# Minibinder replacements against a Mor transcription activator domain

The target was a Mor transcription activator domain-containing protein from Pseudomonadaceae, and the binder was a 92-residue helical miniprotein.

Target sequence: MKIRSQQIRRRNNMLAELAELVVGSLKRHGIPVDKATAEAEELAFQLHRRWAGITFAFPAKDDLARKRLEAHIIERYDGTNADELVREFGITESFIYSVMRKYQRQKVDKNQLKMDLGDPAD

Starting binder: SEILEMFKEIIENSKSKKELLENALDFADYVMNSGFSESDKELAIPLLALQIVMLSPNPEDPERVFEIVKDENMSPDEKLEKLAGFIRKALQ

Structure prediction before any mutation:
């Protein structure tokens, strides 16, 4: 149990470092850093999702990888396809619902701040 | 880059874990033998390593692969050959 958790953390750290090496190489090929980062994260995400068969566990830089996963969920979830996303992304229904709840709360809070400031632009 | 696009096609178009590993082995051989620059080979190495680290059933393979990728004394061709070896072993 401890050994398996430690192996998962070690593996995730190695994945993060490998993703950084991909970013560095793409930058040397002239790709802007934001685009290189997005490509490397999408690649690691696709390998994780389609082939690794591991549950939701991201590397030490997981706020970026988690944001990428959350963006895919927000884009794809239509209220009826949770089982499909569970299979494709290796996540739980509970995680999908937590992502959607967080997204809706952030959206409401953003709109409320705009109204409070009296901003004439939307 | 041509290397990244080929690797993405392997991930997107493979139909089984076995086919994914077979296509990755073909990719490694192609990169070693088709006149790619050292810079292109340096991109292919962490891409292949990502696949091996994520997909290998052997719990010792991730650390061994990571050591190969980080080895500053090993040429890109030596790294690619060793990574191909891990993929061949996984196909057995």
């Amino acid at each position: 149990m401890k050994i398996r958790s430690q192996q998962i953390r070690r593996r995730n750290n190695m994945l993060a470092e490998l993703a950084e090496l991909v970013v560095g190489s793409l930058k040397r090929h002239g790709i802007p850093v934001d685009k290189a980062t997005a490509e490397a994260e999408e690649l690691a995400f696709q390998l994780h999702r389609r082939w690794a068969g591991i549950t939701f566990a991201f590397p030490a830089k997981d706020d970026l990888a988690r944001k990428r996963l959350e963006a895919h969920i927000i884009e794809r979830y239509d209220g009826t396809n949770a089982d499909e996303l569970v299979r494709e992304f290796g996540i739980t229904e509970s995680f999908i619902y937590s992502v959607m709840r967080k997204y809706q709360r952030q959206k409401v809070d953003k709109n409320q701040l705009k109204m409070d400031l009296g901003d004439p632009a939307d | 880059s041509e290397i990244l696009e080929m690797f993405k096609e392997i991930i997107e178009n493979s139909k089984s874990k076995k086919e994914l590993l077979e296509n990755a082995l073909d990719f490694a051989d192609y990169v070693m033998n088709s006149g790619f620059s050292e810079s292109d080979k340096e991109l292919a190495i962490p891409l292949l390593a990502l696949q091996i680290v994520m997909l290998s059933p052997n719990p010792e393979d991730p650390e061994r692969v990571f050591e190969i990728v980080k080895d500053e004394n090993m040429s890109p061709d030596e790294k690619l050959e060793k990574l191909a070896g891990f993929i061949r072993k996984a196909l057995q």

The site spanned two helical stretches of the target, Q7 to H29 and E39 to A52, along with loop residue I31. No binder here was made or assayed, so all structures and binding effects are predictions. Each trial was compared with the reference, the best design up to that point. Replacements always name binder residues.

## Trial 1: F66M

F66M, in helix 4, improved predicted binding and became the reference. The starting design had no reliable placement on the target, whereas M66 settled against target M14, E17 and L18. Flexible methionine may have fitted this patch more easily than a rigid ring.

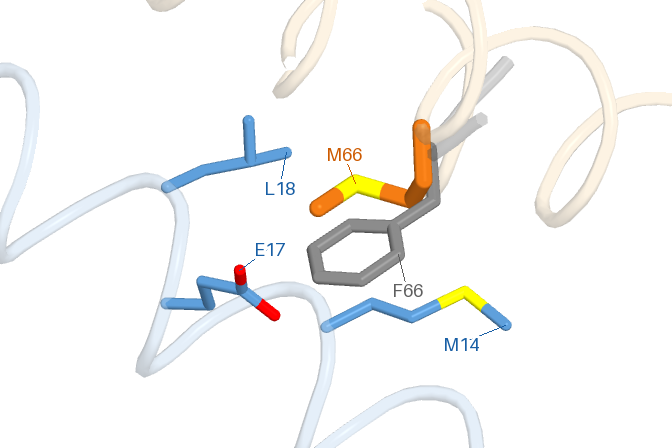
F66M beside target M14, E17 and L18, with the old side chain gray, the new one orange and target residues blue. In every panel, a dashed line is a polar contact in that particular model; the text follows the consensus of the predictions, so the two can differ.

## Trial 2: L43K

With L43K, in helix 3, computed binding went down sharply. The leucine had rested against target S25 and L26, and the lysine variant could not be placed reliably. A charge was probably costly in this largely nonpolar contact.

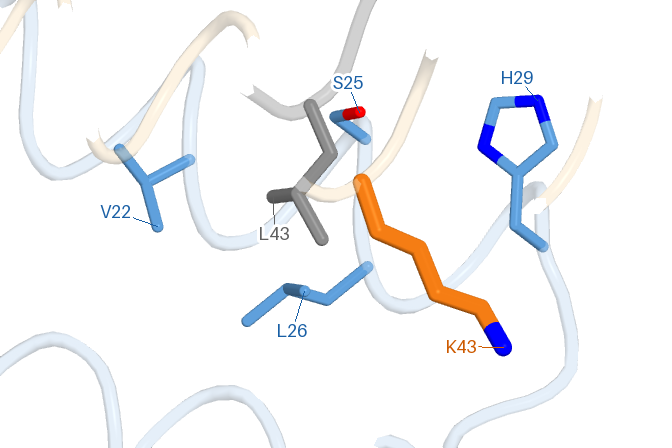
L43K with target V22, S25, L26 and H29.

## Trial 3: K70V

K70V, in helix 4, underperformed in silico. The lysine had lain against target E17 and formed a salt bridge with it. Short, uncharged valine only grazed E17, and the lost pairing may explain the drop.

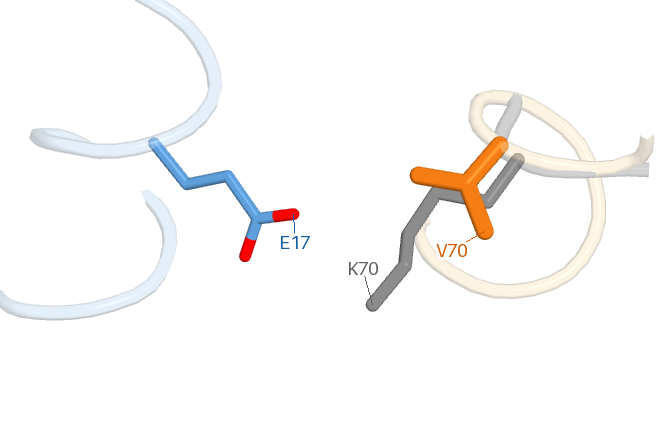
K70V with target E17.

## Trial 4: A49H

A49H, in helix 3, greatly reduced predicted binding. The alanine had sat against target L18, and histidine left the model without a dependable complex. There was probably too little room for a bulky, polar ring.

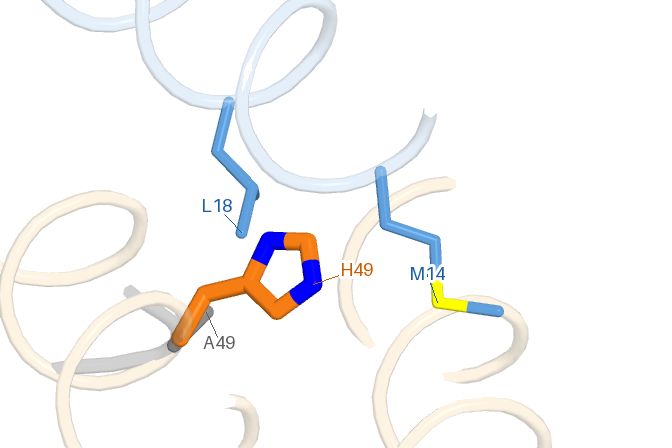
A49H, laid onto the earlier design's pose, with target M14 and L18.

## Trial 5: L4F and K70T

Together, L4F and K70T raised computed binding, and both entered the reference. In helix 1, F4 kept the leucine's contacts with target L26, E39 and L43 and also reached V22. T70 gave up the salt bridge and hardly met target E17, much like V70. The larger ring plausibly outweighed that loss, but neither replacement was tried alone.

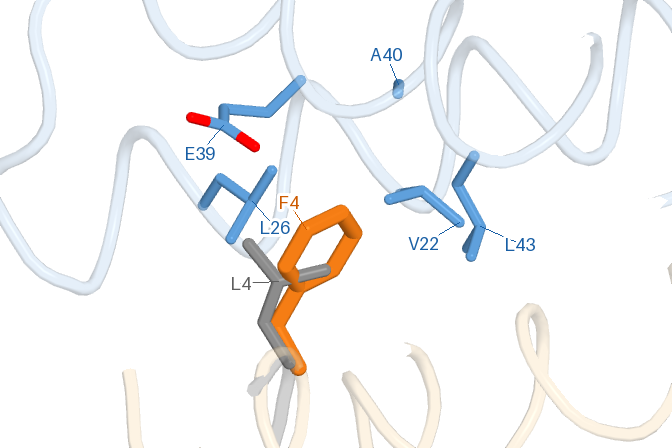
L4F with target V22, L26, E39, A40 and L43.

## Trial 6: S39Q and L43T

Predicted binding fell steeply with S39Q and L43T, both in helix 3. S39 had only brushed target H29, while Q39 lay against R28 and H29 and hydrogen-bonded to the R28 backbone. Binder L50 also gained contact with target L47. However, binder L43 had covered target V22, S25, L26 and H29, and threonine retained only S25. That lost coverage was a likely cause, though the two effects were not separated.

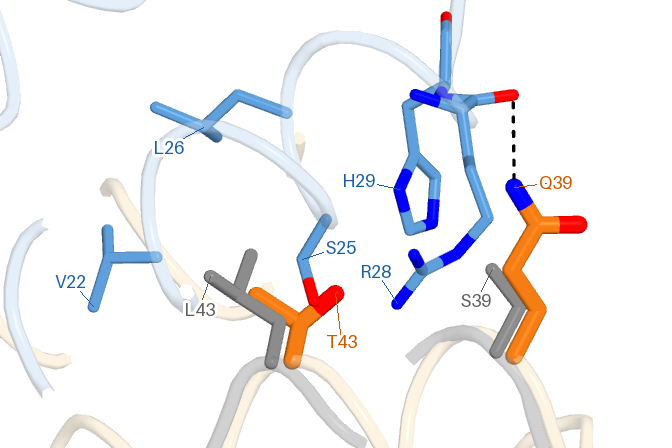
L43T and S39Q with target V22, S25, L26, R28 and H29.

## Trial 7: F4A

F4A was expected to hurt binding severely. Removing the ring that met target V22, L26, E39 and L43 left no trustworthy binding mode, suggesting that this patch needed a large hydrophobic partner.

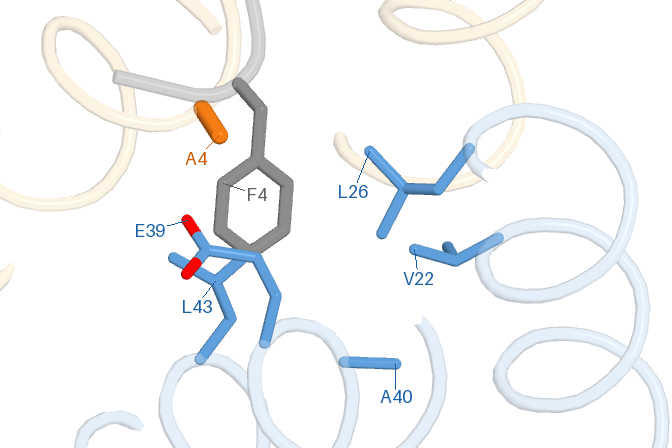
F4A with target V22, L26, E39, A40 and L43.

## Trial 8: S39M

Computed binding went down with S39M. Methionine leaned on target R28 and H29, where serine had scarcely reached H29. Far away, binder K8 lost target L43, I11 lost its backbone hydrogen bond to target W51, and S14 lost W51 too. The longer side chain may have shifted the whole binder.

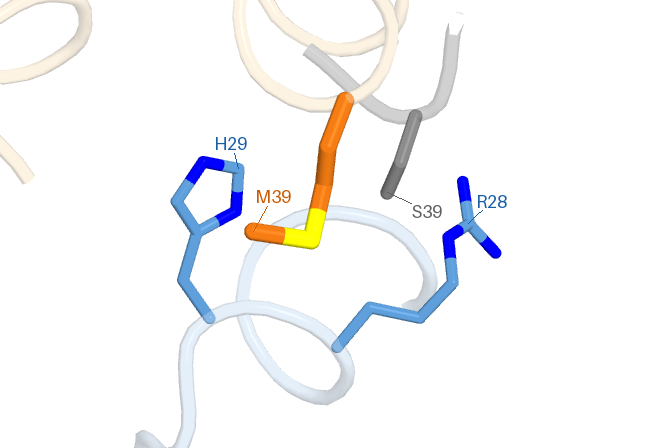
S39M with target R28 and H29.

## Trial 9: I11L

I11L, in helix 1, reduced predicted binding. Isoleucine had contacted target Q46 and L47, with backbone hydrogen bonds to R50 and W51. Leucine kept L47 and the R50 bond and added target L43, but lost Q46 and the W51 bond. Binder K8 and M54 also parted from target L43 and A52, respectively. Side-chain shape, beyond hydrophobicity, seemed to matter.

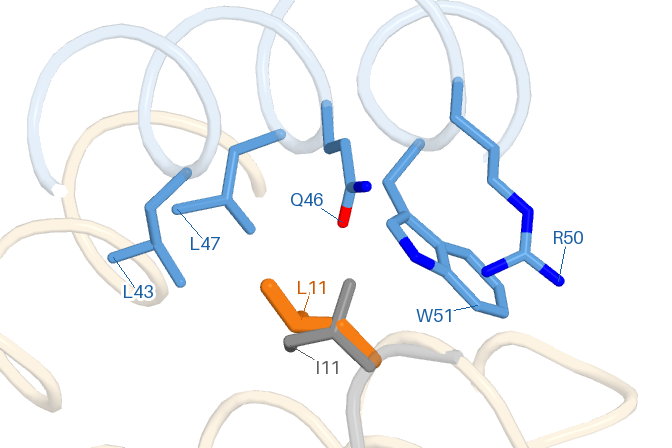
I11L with target L43, Q46, L47, R50 and W51.

## Trial 10: P59I

P59I, in helix 4, underperformed the reference in silico. Proline had lightly touched target R11, and isoleucine found no lasting partner. Binder V53 gained a backbone hydrogen bond to R11, but K8 lost target L43 and E63 lost target M14. Proline may have served mainly to shape the backbone.

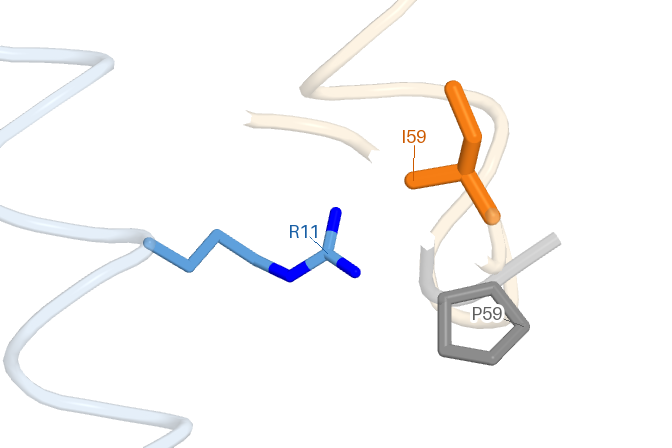
P59I with target R11.

## Trial 11: L43F and V69I

Combining L43F and V69I lowered computed binding drastically. Binder L43 had fitted against target V22, S25, L26 and H29, and V69, in helix 4, against target L18. With both enlarged, no convincing complex emerged. Crowding at either position could have been responsible.

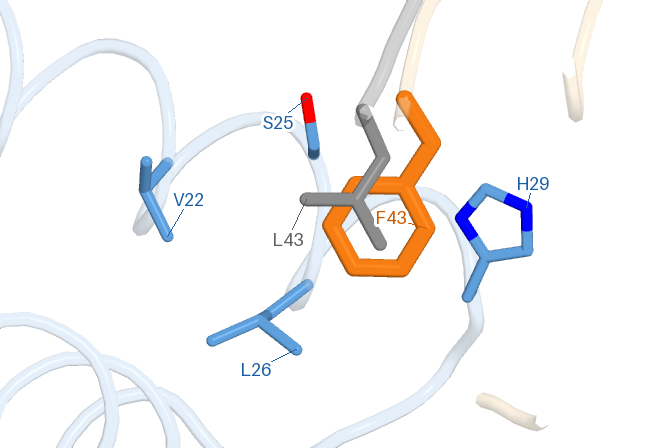
L43F with target V22, S25, L26 and H29.

## Trial 12: M66Q

M66Q strongly reduced predicted binding. Methionine had bridged target M14, E17 and L18, whereas the glutamine variant had no reliable placement. The two side chains are similar in length, so the polar amide was the likely problem.

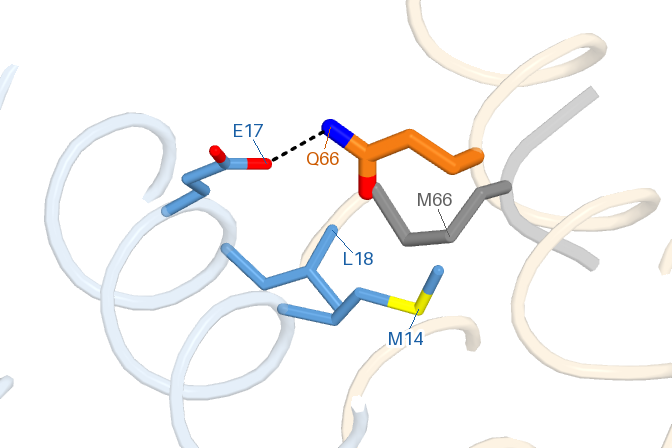
M66Q with target M14, E17 and L18.

## Trial 13: I11V and M66F

The pairing of I11V and M66F was expected to hurt binding. V11 kept all of isoleucine's contacts and added target L43, while F66 met the same target residues as methionine. Binder K8 lost target L43, and M54 lost target A52. The local contacts did not explain the decline, although trial 1 had also favored methionine at 66.

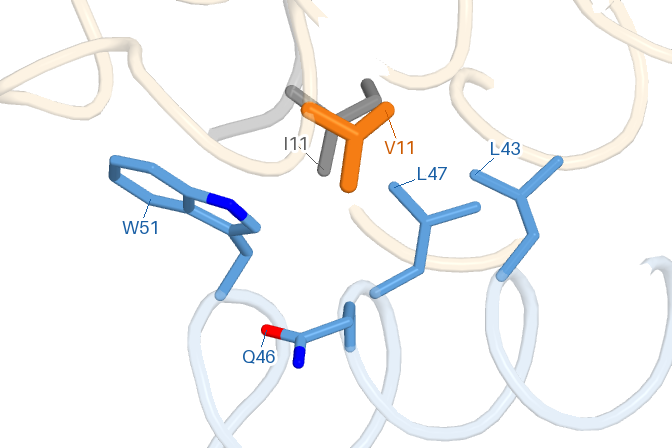
I11V with target L43, Q46, L47 and W51.

## Trial 14: L50I

Predicted binding was reduced by L50I, in helix 3. Both side chains contacted target L15 and L18, but binder K8 lost target L43, and I11's backbone bond and S14's contact with target W51 disappeared. Branching nearer the backbone may have nudged helix 1 out of position.

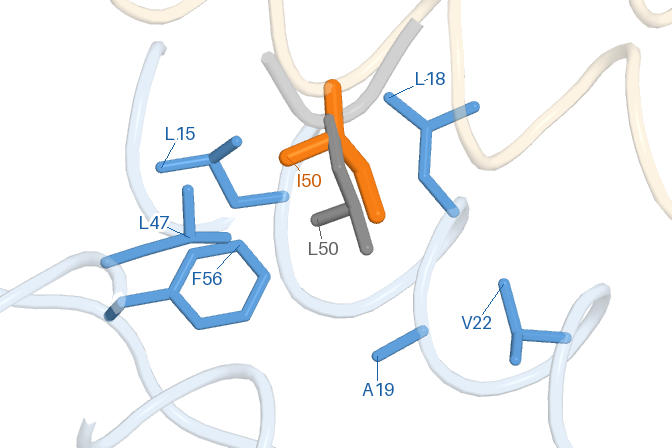
L50I with target L15, L18, A19, V22, L47 and F56.

## Trial 15: P62Q

P62Q, in helix 4, outperformed the reference in silico and replaced it. Proline had touched only target M14, and glutamine reached R11 as well. A longer, polar side chain probably suited this charged edge of the site.

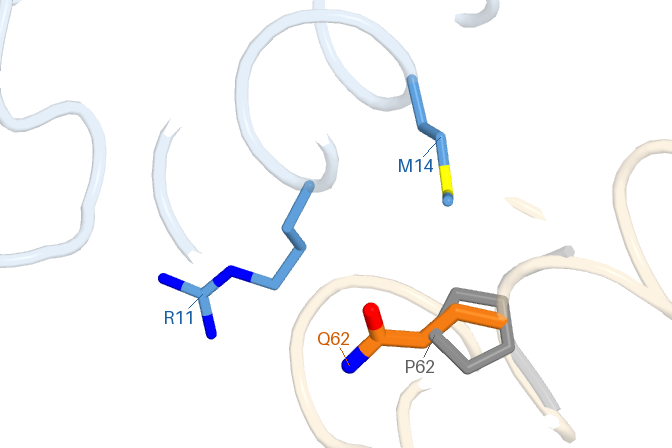
P62Q with target R11 and M14.

## Trial 16: L50E

Computed binding dropped heavily with L50E. Leucine had nestled against target L15 and L18, and the glutamate variant yielded no dependable complex. Burying a carboxylate among leucines was probably too costly.

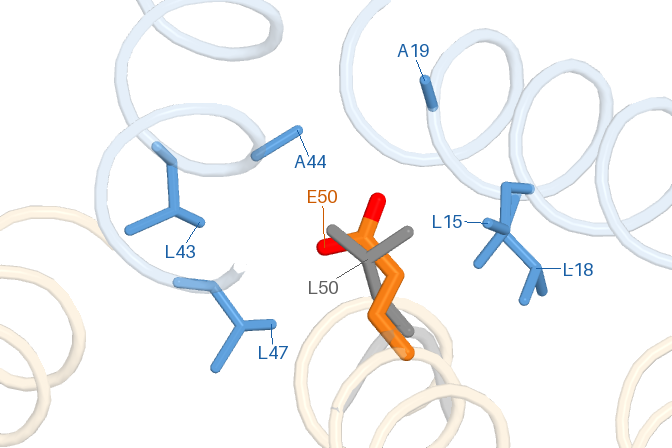
L50E, laid onto the earlier design's pose, with target L15, L18, A19, L43, A44 and L47.

## Trial 17: E42K and L50F

E42K with L50F, both in helix 3, reduced predicted binding. E42 had grazed target S25 and R28, and K42 grazed only S25. F50 kept target L15 and L18 and added A19, A44 and L47, so broader contact did not ensure a gain. Repulsion between K42 and target R28, or crowding by the ring, may have contributed.

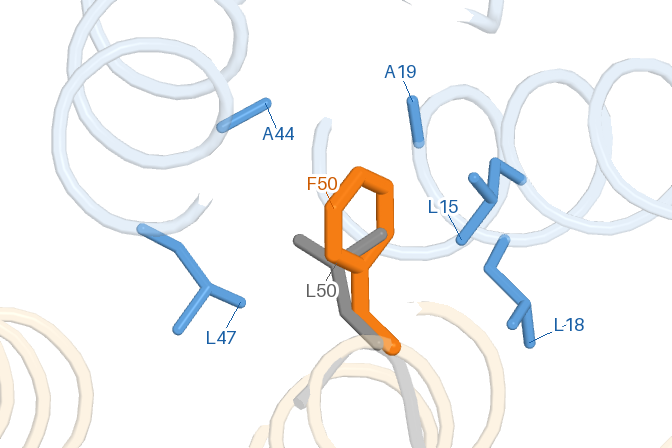
L50F with target L15, L18, A19, A44 and L47.

## The resulting design

The best design came from trial 15 and carried L4F, P62Q, F66M and K70T. It far outperformed the start in silico, with a confidently predicted interface.

Final binder: SEIFEMFKEIIENSKSKKELLENALDFADYVMNSGFSESDKELAIPLLALQIVMLSPNPEDQERVMEIVTDENMSPDEKLEKLAGFIRKALQ

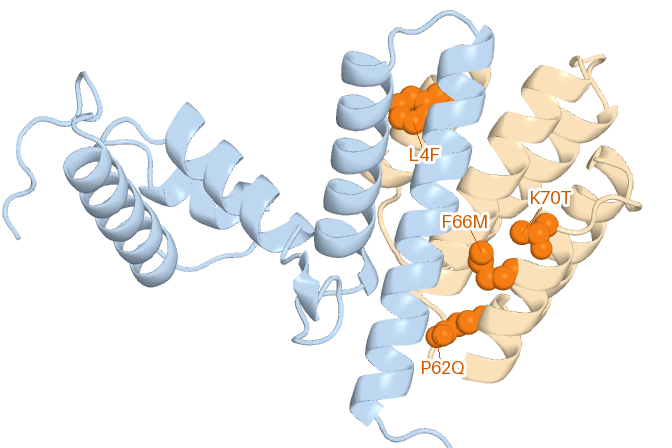
The final complex, with the target pale blue, the binder pale orange and side chains that differ from the start as orange spheres.

## What this target wants from a binder

The predictions favored a closely fitted hydrophobic core. In helix 3, that meant leucine at 43 against target V22, S25, L26 and H29, small alanine at 49 against L18, and leucine at 50 against L15 and L18. Binder V53, M54 and L55, never varied, extended this surface from target M14 to W51 and A52.

In helix 1, the models preferred a large hydrophobic residue at 4, beside target V22, L26 and L43, and isoleucine at 11, beside Q46 and L47. In helix 4, they preferred methionine at 66, over target M14 and L18, and glutamine at 62, near R11, with proline kept at 59.

Polar contacts lined the rim. In the final model, binder K8 and E63 formed salt bridges with target E39 and R10, respectively, and S39 and D40 hydrogen-bonded to target H29.

The predictions argued against charged or polar residues at 43, 50 and 66, added bulk at 39 and 49, and a small residue at 4. Even swaps between leucine and isoleucine lowered computed binding, and new local contacts sometimes came with losses elsewhere in the interface.